# Nanobody variants against a YCII-related domain

The surface we were looking at lay where helices met a beta strand on a YCII-related domain-containing protein. It mixed nonpolar side chains with acidic ones, and a nanobody covered it with its three binding loops, CDR1, CDR2 and CDR3.

The target sequence: MFVITLRFADKTKAPQFMDGHNAWIKRGFDDGVFLLVGSLQPNAGGAILAHNASPEEIEVRVQEDPFVAEGVVDAEILVSSPGRTDERFDFLKA

The starting nanobody: QLQLVETGGGLVKPGGSLRLSCVVSGFYLYGLEMAWVRQAPGKELEWVSSIKANGGTIYYEDSVKGRFTISTDNAKNTLYLQMSSLKPEDTAVYYCARKSLIPRPDPLENWHWGQGTQVTVSS

Backbone model:
Amino acid sequence: MFVITLRFADKTKAPQFMDGHNAWIKRGFDDGVFLLVGSLQPNAGGAILAHNASPEEIEVRVQEDPFVAEGVVDAEILVSSPGRTDERFDFLKA
Amino acid sequence: QLQLVETGGGLVKPGGSLRLSCVVSGFYLYGLEMAWVRQAPGKELEWVSSIKANGGTIYYEDSVKGRFTISTDNAKNTLYLQMSSLKPEDTAVYYCARKSLIPRPDPLENWHWGQGTQVTVSS
């Protein structure tokens, strides 16, 4: 499981790359990799929960985000081995 | 899979020039920090130069300022180090490195590394 943070580095570029960023988000869900995409408060960027990928695959995927590629955000990927889960999330135990 | 392949090393006389290249595959070059790091025989790793996404921030180690130039060609997914006015103390293995997005406890593991290219500056 992965916890991904996308902290704004140059927010002024965001409008230019927003459509590509949103398309990237949709592909993450469509591919079964993203579980949740939300905002870092207050207006600090985005956060993603992801699974169903290797660390190498998720790093490649995150670098394809136009926001990451164009320096709109700085990305960090925390790799977590699920230990305890709500039963609705038992599928994370692999 | 990420690969970093350095080329352009060799033997050169003092005062000469070389251009090192690092071809990156598996990832796009732009968007993250790239670096050249060298290790002279019996010495520790020395960070020579780095460049952050889209050429924003560039760092040079004091002893190479004015002699070395880091650059990227994003269309070729290639990082360069242009070295001029080479000195014997520049003799080292030169590594290309790319910042990892996955933090790790060992600082060296926060980078993806190439295999290195030998630069020898000798009369």
């Amino acid at each position: 499981m992965f916890v991904i943070t996308l902290r704004f580095a140059d927010k002024t570029k965001a409008p230019q790359f927003m459509d590509g960023h949103n398309a990237w988000i949709k592909r993450g869900f469509d591919d079964g990799v993203f579980l949740l995409v939300g905002s870092l408060q207050p207006n600090a960027g985005g956060a993603i929960l992801a699974h169903n990928a290797s660390p190498e695959e998720i790093e490649v995927r995150v670098q394809e985000d136009p926001f990451v590629a164009e320096g709109v955000v700085d990305a960090e990927i925390l790799v977590s081995s699920p230990g305890r889960t709500d039963e609705r999330f038992d599928f994370l135990k692999a | 899979q990420l690969q970093l392949v350095e080329t352009g090393g060799g033997l050169v006389k003092p005062g000469g020039s070389l251009r090192l290249s690092c071809v990156v595959s598996g990832f796009y070059l732009y968007g993250l920090e790239m670096a050249w790091v060298r290790q002279a025989p019996g010495k520790e790793l020395e960070w020579v130069s780095s460049i952050k996404a889209n050429g924003g921030t560039i760092y040079y180690e004091d002893s190479v300022k004015g002699r070395f130039t880091i650059s990227t060609d994003n269309a070729k997914n290639t990082l360069y180090l242009q070295m001029s006015s080479l000195k014997p103390e520049d003799t080292a293995v030169y590594y290309c490195a790319r910042k990892s997005l996955i933090p790790r406890p060992d600082p060296l593991e926060n980078w993806h590394w190439g295999q290195g290219t030998q630069v020898t500056v000798s009369s």

No affinity measurements backed this work; the structures and outcomes were all predictions.

At the start, the binder's CDR3 placed L101 between the target's helix, at E59, V62 and Q63, and its strand, at A75 and I77. Binder residues I102 and P103 continued along that strand, while R98, S100 and H112 hydrogen-bonded to the helix. In CDR1, F27 and L32 rested against target Q63, and Y30 against target A69. In CDR2, K52 formed a salt bridge with target D74. This nanobody was our first lead.

## 1. Positions 30 and 100

We began with Y to A at position 30 and S to E at position 100. Predicted affinity was far lower, and the complex could not be modelled reliably. In the lead, Y30 had leaned on target A69 and S100 had hydrogen-bonded to target E59. Alanine removed the ring, and glutamate probably set one negative charge against another. Either could have done the damage.

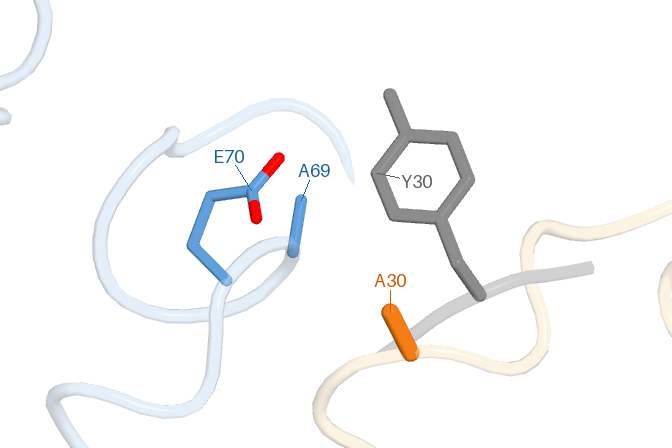
Y to A at position 30 near target A69 and E70, with the old side chain gray, the new one orange and target residues blue. In every panel, a dashed line is a polar contact in that particular model; some don't hold up in repeat predictions, and the text doesn't count them.

## 2. Positions 52 and 102

Next came K to N at position 52 and I to V at position 102, a large predicted loss. No dependable binding pose emerged. Neutral asparagine could not keep the salt bridge from K52 to target D74, and valine shortened a side chain that had touched target P55, I77 and V79. Losing the charge seemed the more drastic change, though this design did not separate the two.

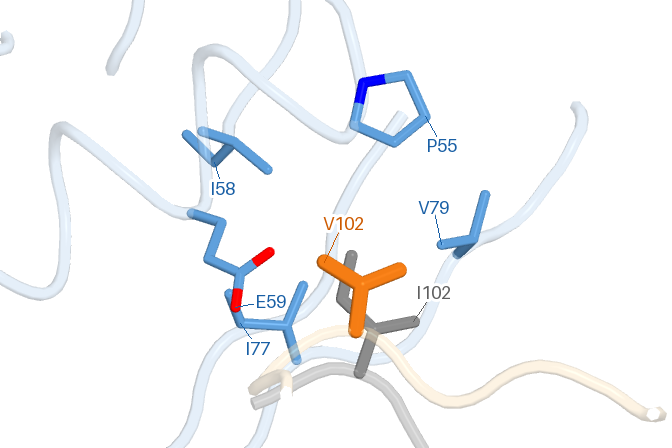
I to V at position 102, with target P55, E59, I77 and V79.

## 3. Position 101

With a single swap, L to W at position 101, predicted binding was much weaker. The leucine had nestled among target E59, V62, Q63, A75 and I77, its backbone hydrogen-bonded to E59 and I77. The variant could not be placed with confidence, which suggested that tryptophan was too bulky for the space between helix and strand.

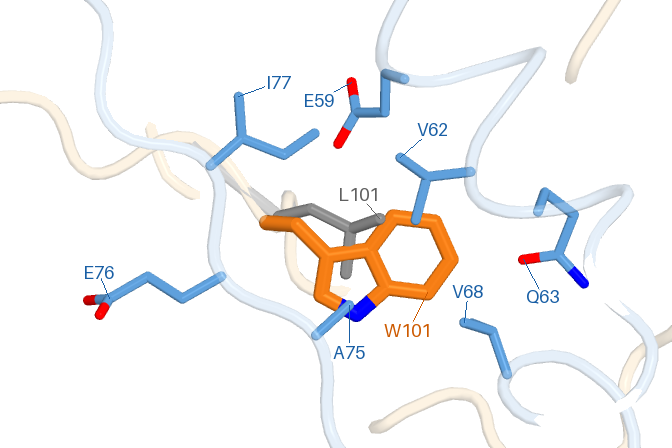
L to W at position 101, among target E59, V62, Q63, A75 and I77.

## 4. Positions 101 and 102

This design combined L to A at position 101 with I to Y at position 102. It underperformed badly in silico, and its pose was uncertain. Alanine presumably left the leucine's niche mostly empty, while tyrosine may have crowded the spot by target P55, I77 and V79.

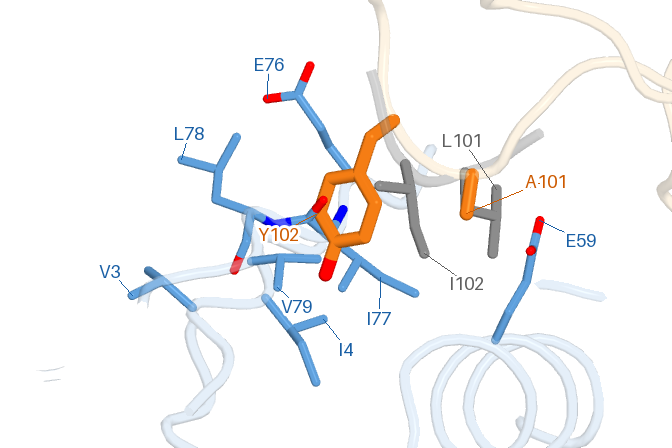
L to A at position 101 and I to Y at position 102, laid onto the earlier design's pose beside target E59, I77 and V79.

## 5. Position 54

In CDR2, N to S at position 54 improved predicted binding. The asparagine had only grazed target K13, A69, E70 and G71, and the serine merely brushed the last two.

The bigger changes were in CDR1. Binder Y28 settled against target A69, Y30 hydrogen-bonded to target K13, and the backbone of G31 bonded to that of target A69. In CDR3, L101 lost its packing against target Q63. Perhaps the smaller side chain let CDR1 sit closer. This design became the current lead.

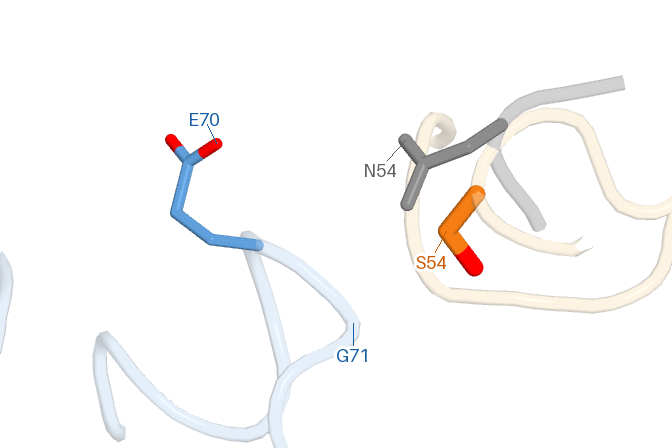
N to S at position 54 near target E70 and G71, with the old binder laid onto the new pose.

## 6. Positions 32 and 55

Then came L to H at position 32 and G to K at position 55. Predicted affinity was higher. The binder's L32 had packed against target Q63, whereas histidine only skimmed Q63 and V68. Glycine had made no lasting contact, but lysine reached target D74 in a salt bridge. That charge pairing was the likelier source of the gain, although neither swap was tested alone. Both were carried forward.

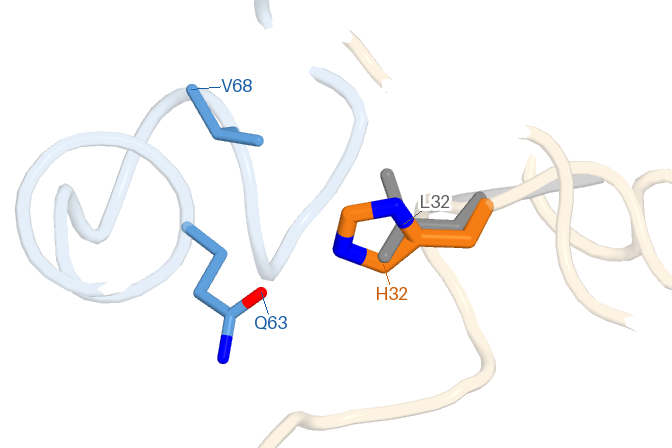
L to H at position 32, beside target Q63 and V68.

## 7. Positions 28, 98 and 112

Here the swaps were Y to N at position 28, R to M at position 98 and H to S at position 112. Predicted binding was sharply reduced, with no trustworthy pose. In the current lead, Y28 lay against target A69 and E70. Binder R98 formed a salt bridge with target E59 and a hydrogen bond with Q63, and binder H112 also bonded to E59. Stripping partners from that glutamate was plausibly costly, but the blame could not be divided.

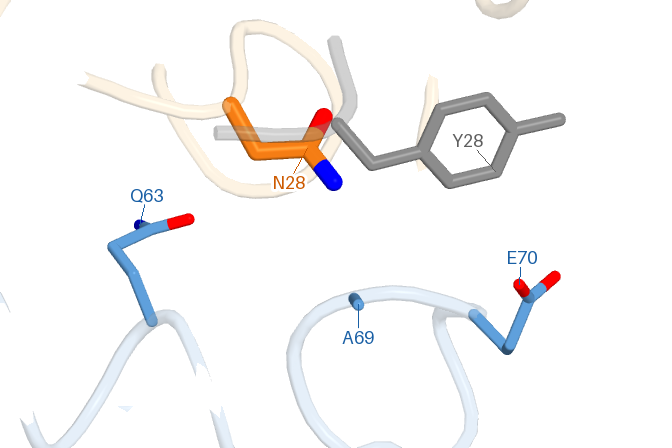
Y to N at position 28, with target Q63, A69 and E70.

## 8. Position 100

What about S to R at position 100? It gave a large predicted loss and no reliable complex. Serine had hydrogen-bonded to target E59, and on charge alone arginine might have suited that partner. But the binder's R98 and H112 already attended the same glutamate, so there may have been room only for a small side chain.

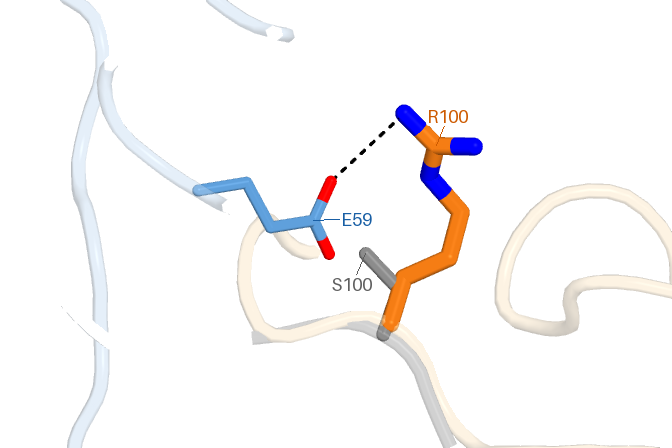
S to R at position 100, next to target E59.

## 9. Positions 26, 30 and 54

This design carried G to Q at position 26, Y to L at position 30 and S to K at position 54. Predicted binding was far weaker, and the pose was unresolved. The backbone of binder G26 had bonded to target Q63, possibly in a shape that favored glycine. Leucine lacked the hydroxyl of Y30, which had hydrogen-bonded to target K13. Lysine added bulk where serine had lightly touched target E70 and G71. Any of these might have mattered.

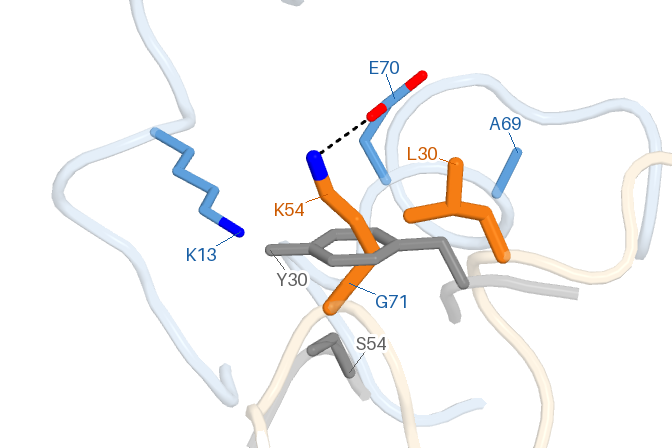
S to K at position 54 and Y to L at position 30, with target K13, A69, E70 and G71.

## 10. Positions 30 and 98

With Y to N at position 30 and R to Y at position 98, predicted affinity was much lower. This time we had a pose to read. Binder N30 bonded to the backbone of target A69, but gave up tyrosine's contacts with K13 and E70. Binder Y98 scarcely reached target E59 and Q63, both of which arginine had held.

Although binder H32 gained a hold on target Q63, G26 and G31 lost their backbone bonds and Y28 left target E70. A lost salt bridge and a loosened CDR1 probably both contributed.

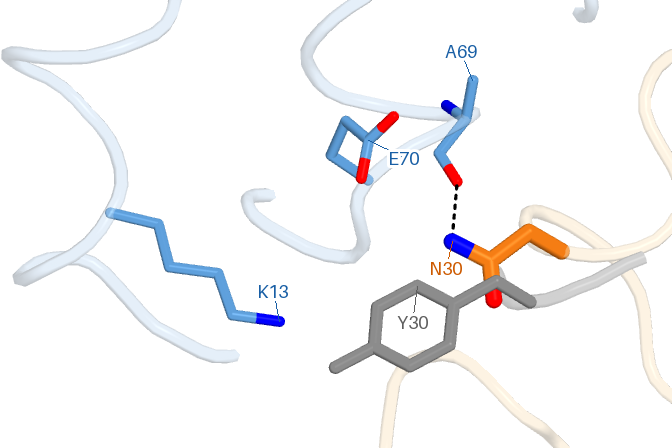
Y to N at position 30, near target K13, A69 and E70.

## 11. Positions 54 and 102

The pairing of S to T at position 54 with I to W at position 102 underperformed the current lead in silico by a wide margin. It yielded no convincing pose. Threonine added a methyl group near target E70 and G71, and tryptophan put a broad ring where isoleucine had met target P55 and I77. Crowding at either site was a reasonable guess.

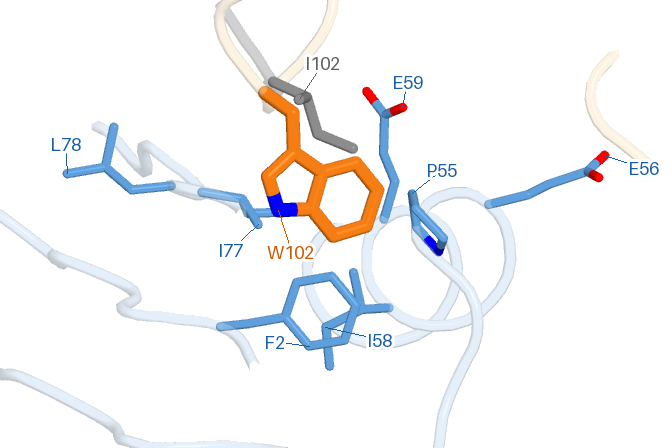
I to W at position 102, laid onto the earlier design's pose near target P55, I58, E59 and I77.

## 12. Positions 28, 102 and 103

Next were Y to K at position 28, I to V at position 102 and P to V at position 103. Together they brought a predicted gain. Binder K28 stayed against target A69 and formed a salt bridge with E70. Binder V102 kept target I77 and touched E59 in place of P55.

Like the proline, binder V103 lay against target E76 and L78, but it added a backbone hydrogen bond with I77. Proline lacks an amide hydrogen, so replacing it probably allowed fuller pairing with the target strand. No swap could be credited alone, and all three entered the current lead.

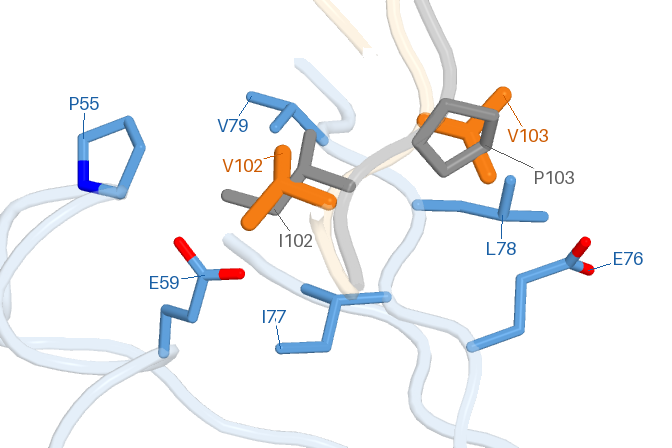
I to V at position 102 and P to V at position 103, with target P55, E59, E76, I77 and L78.

## 13. Positions 102 and 109

After V to I at position 102 and E to A at position 109, predicted binding was essentially unchanged. Isoleucine regained target P55 while keeping E59 and I77, and binder position 109 made no stable contact in either form. Position 102 apparently accepted either branched side chain. The current lead stayed.

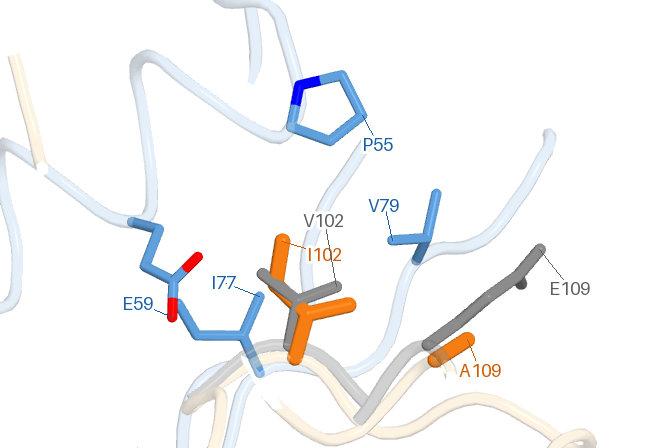
V to I at position 102 and E to A at position 109, with target P55, E59, I77 and V79.

## 14. Positions 98, 101 and 103

This design had R to T at position 98, L to V at position 101 and V to K at position 103. Predicted binding was greatly reduced. Binder T98 lost arginine's grip on target E59 and Q63. Binder V101 kept its backbone bonds but no longer reached target V62 or Q63, and binder G26 also let go of Q63.

Binder K103 did gain a salt bridge with target E76, and L2 and H32 came to rest on target Q63. Those additions seemingly could not offset the losses along the helix.

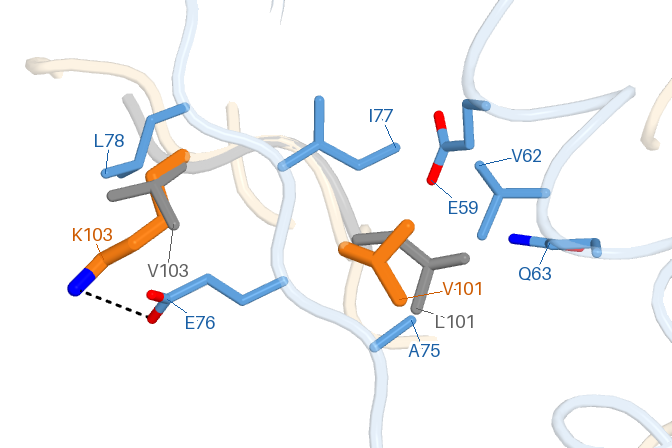
L to V at position 101 and V to K at position 103, with target E59, V62, Q63, E76 and I77.

## 15. Position 101

On its own, L to F at position 101 made predicted binding weaker. Phenylalanine kept all of leucine's contacts and added target V68, so the contacts did not explain the result. The rigid ring may have fitted less comfortably, and leucine was retained.

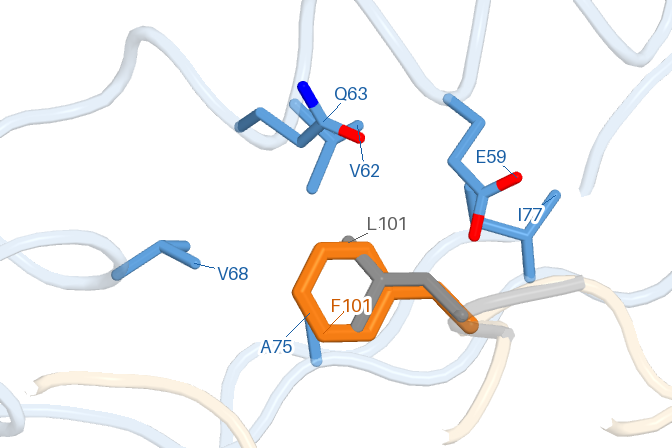
L to F at position 101, among target V62, Q63, V68, A75 and I77.

## 16. Position 32

Swapping H to F at position 32 left predicted affinity about the same. Phenylalanine pressed against target Q63 and V68, which histidine had only grazed, but closer packing there appeared to add little. The current lead kept its histidine.

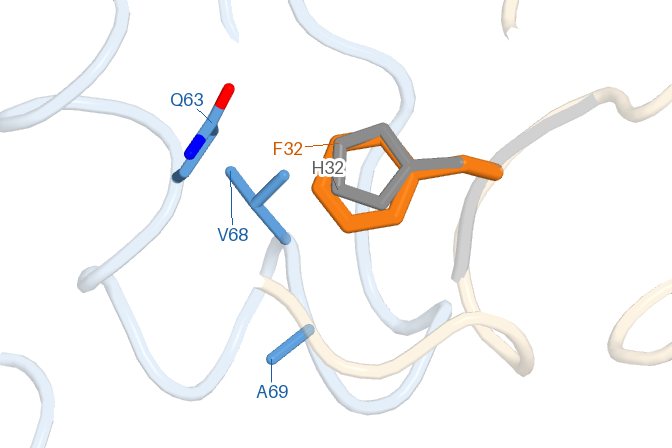
H to F at position 32, beside target Q63, V68 and A69.

## What the predictions favored

The best of the series was design 12, with far stronger predicted binding than the start. It differed by K28, H32, S54, K55, V102 and V103.

Its sequence: QLQLVETGGGLVKPGGSLRLSCVVSGFKLYGHEMAWVRQAPGKELEWVSSIKASKGTIYYEDSVKGRFTISTDNAKNTLYLQMSSLKPEDTAVYYCARKSLVVRPDPLENWHWGQGTQVTVSS

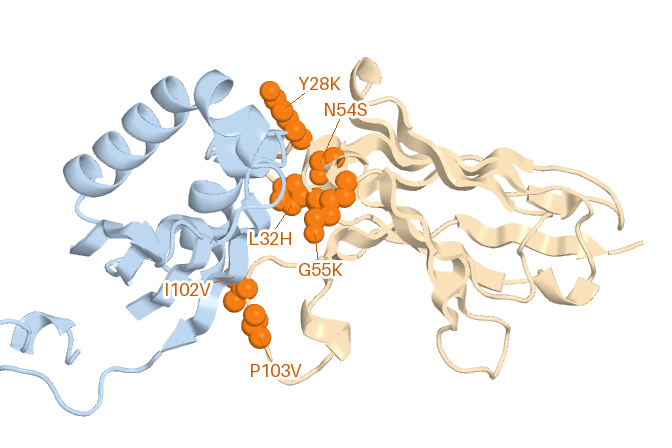
The whole final complex, with the target pale blue, the binder pale orange and the side chains that differ from the start as orange spheres.

So what did this target want from a binder? At the center, the predictions favored leucine at position 101, between helix and strand, followed by valine or isoleucine at 102. The best design also had a backbone at 103 free to pair with target I77.

Around that core, they favored positive charges facing the target's acids: R98 to E59, K52 and K55 to D74, and K28 to E70, though each was tested only alongside other swaps. Binder S100 and H112 supplied hydrogen bonds to target E59, and a small serine suited position 54. CDR1 contributed the rings of F27 and Y30 and the backbones of G26 and G31. Positions 32 and 109 looked more forgiving.

The predictions argued against aromatic residues at 101 and long charged ones at 100. Less directly, they also argued against shrinking 101, putting large rings at 102, or replacing Y30, K52 or R98. Extra contacts alone did not ensure a predicted gain: the favored side chains matched both the local charge and the available room.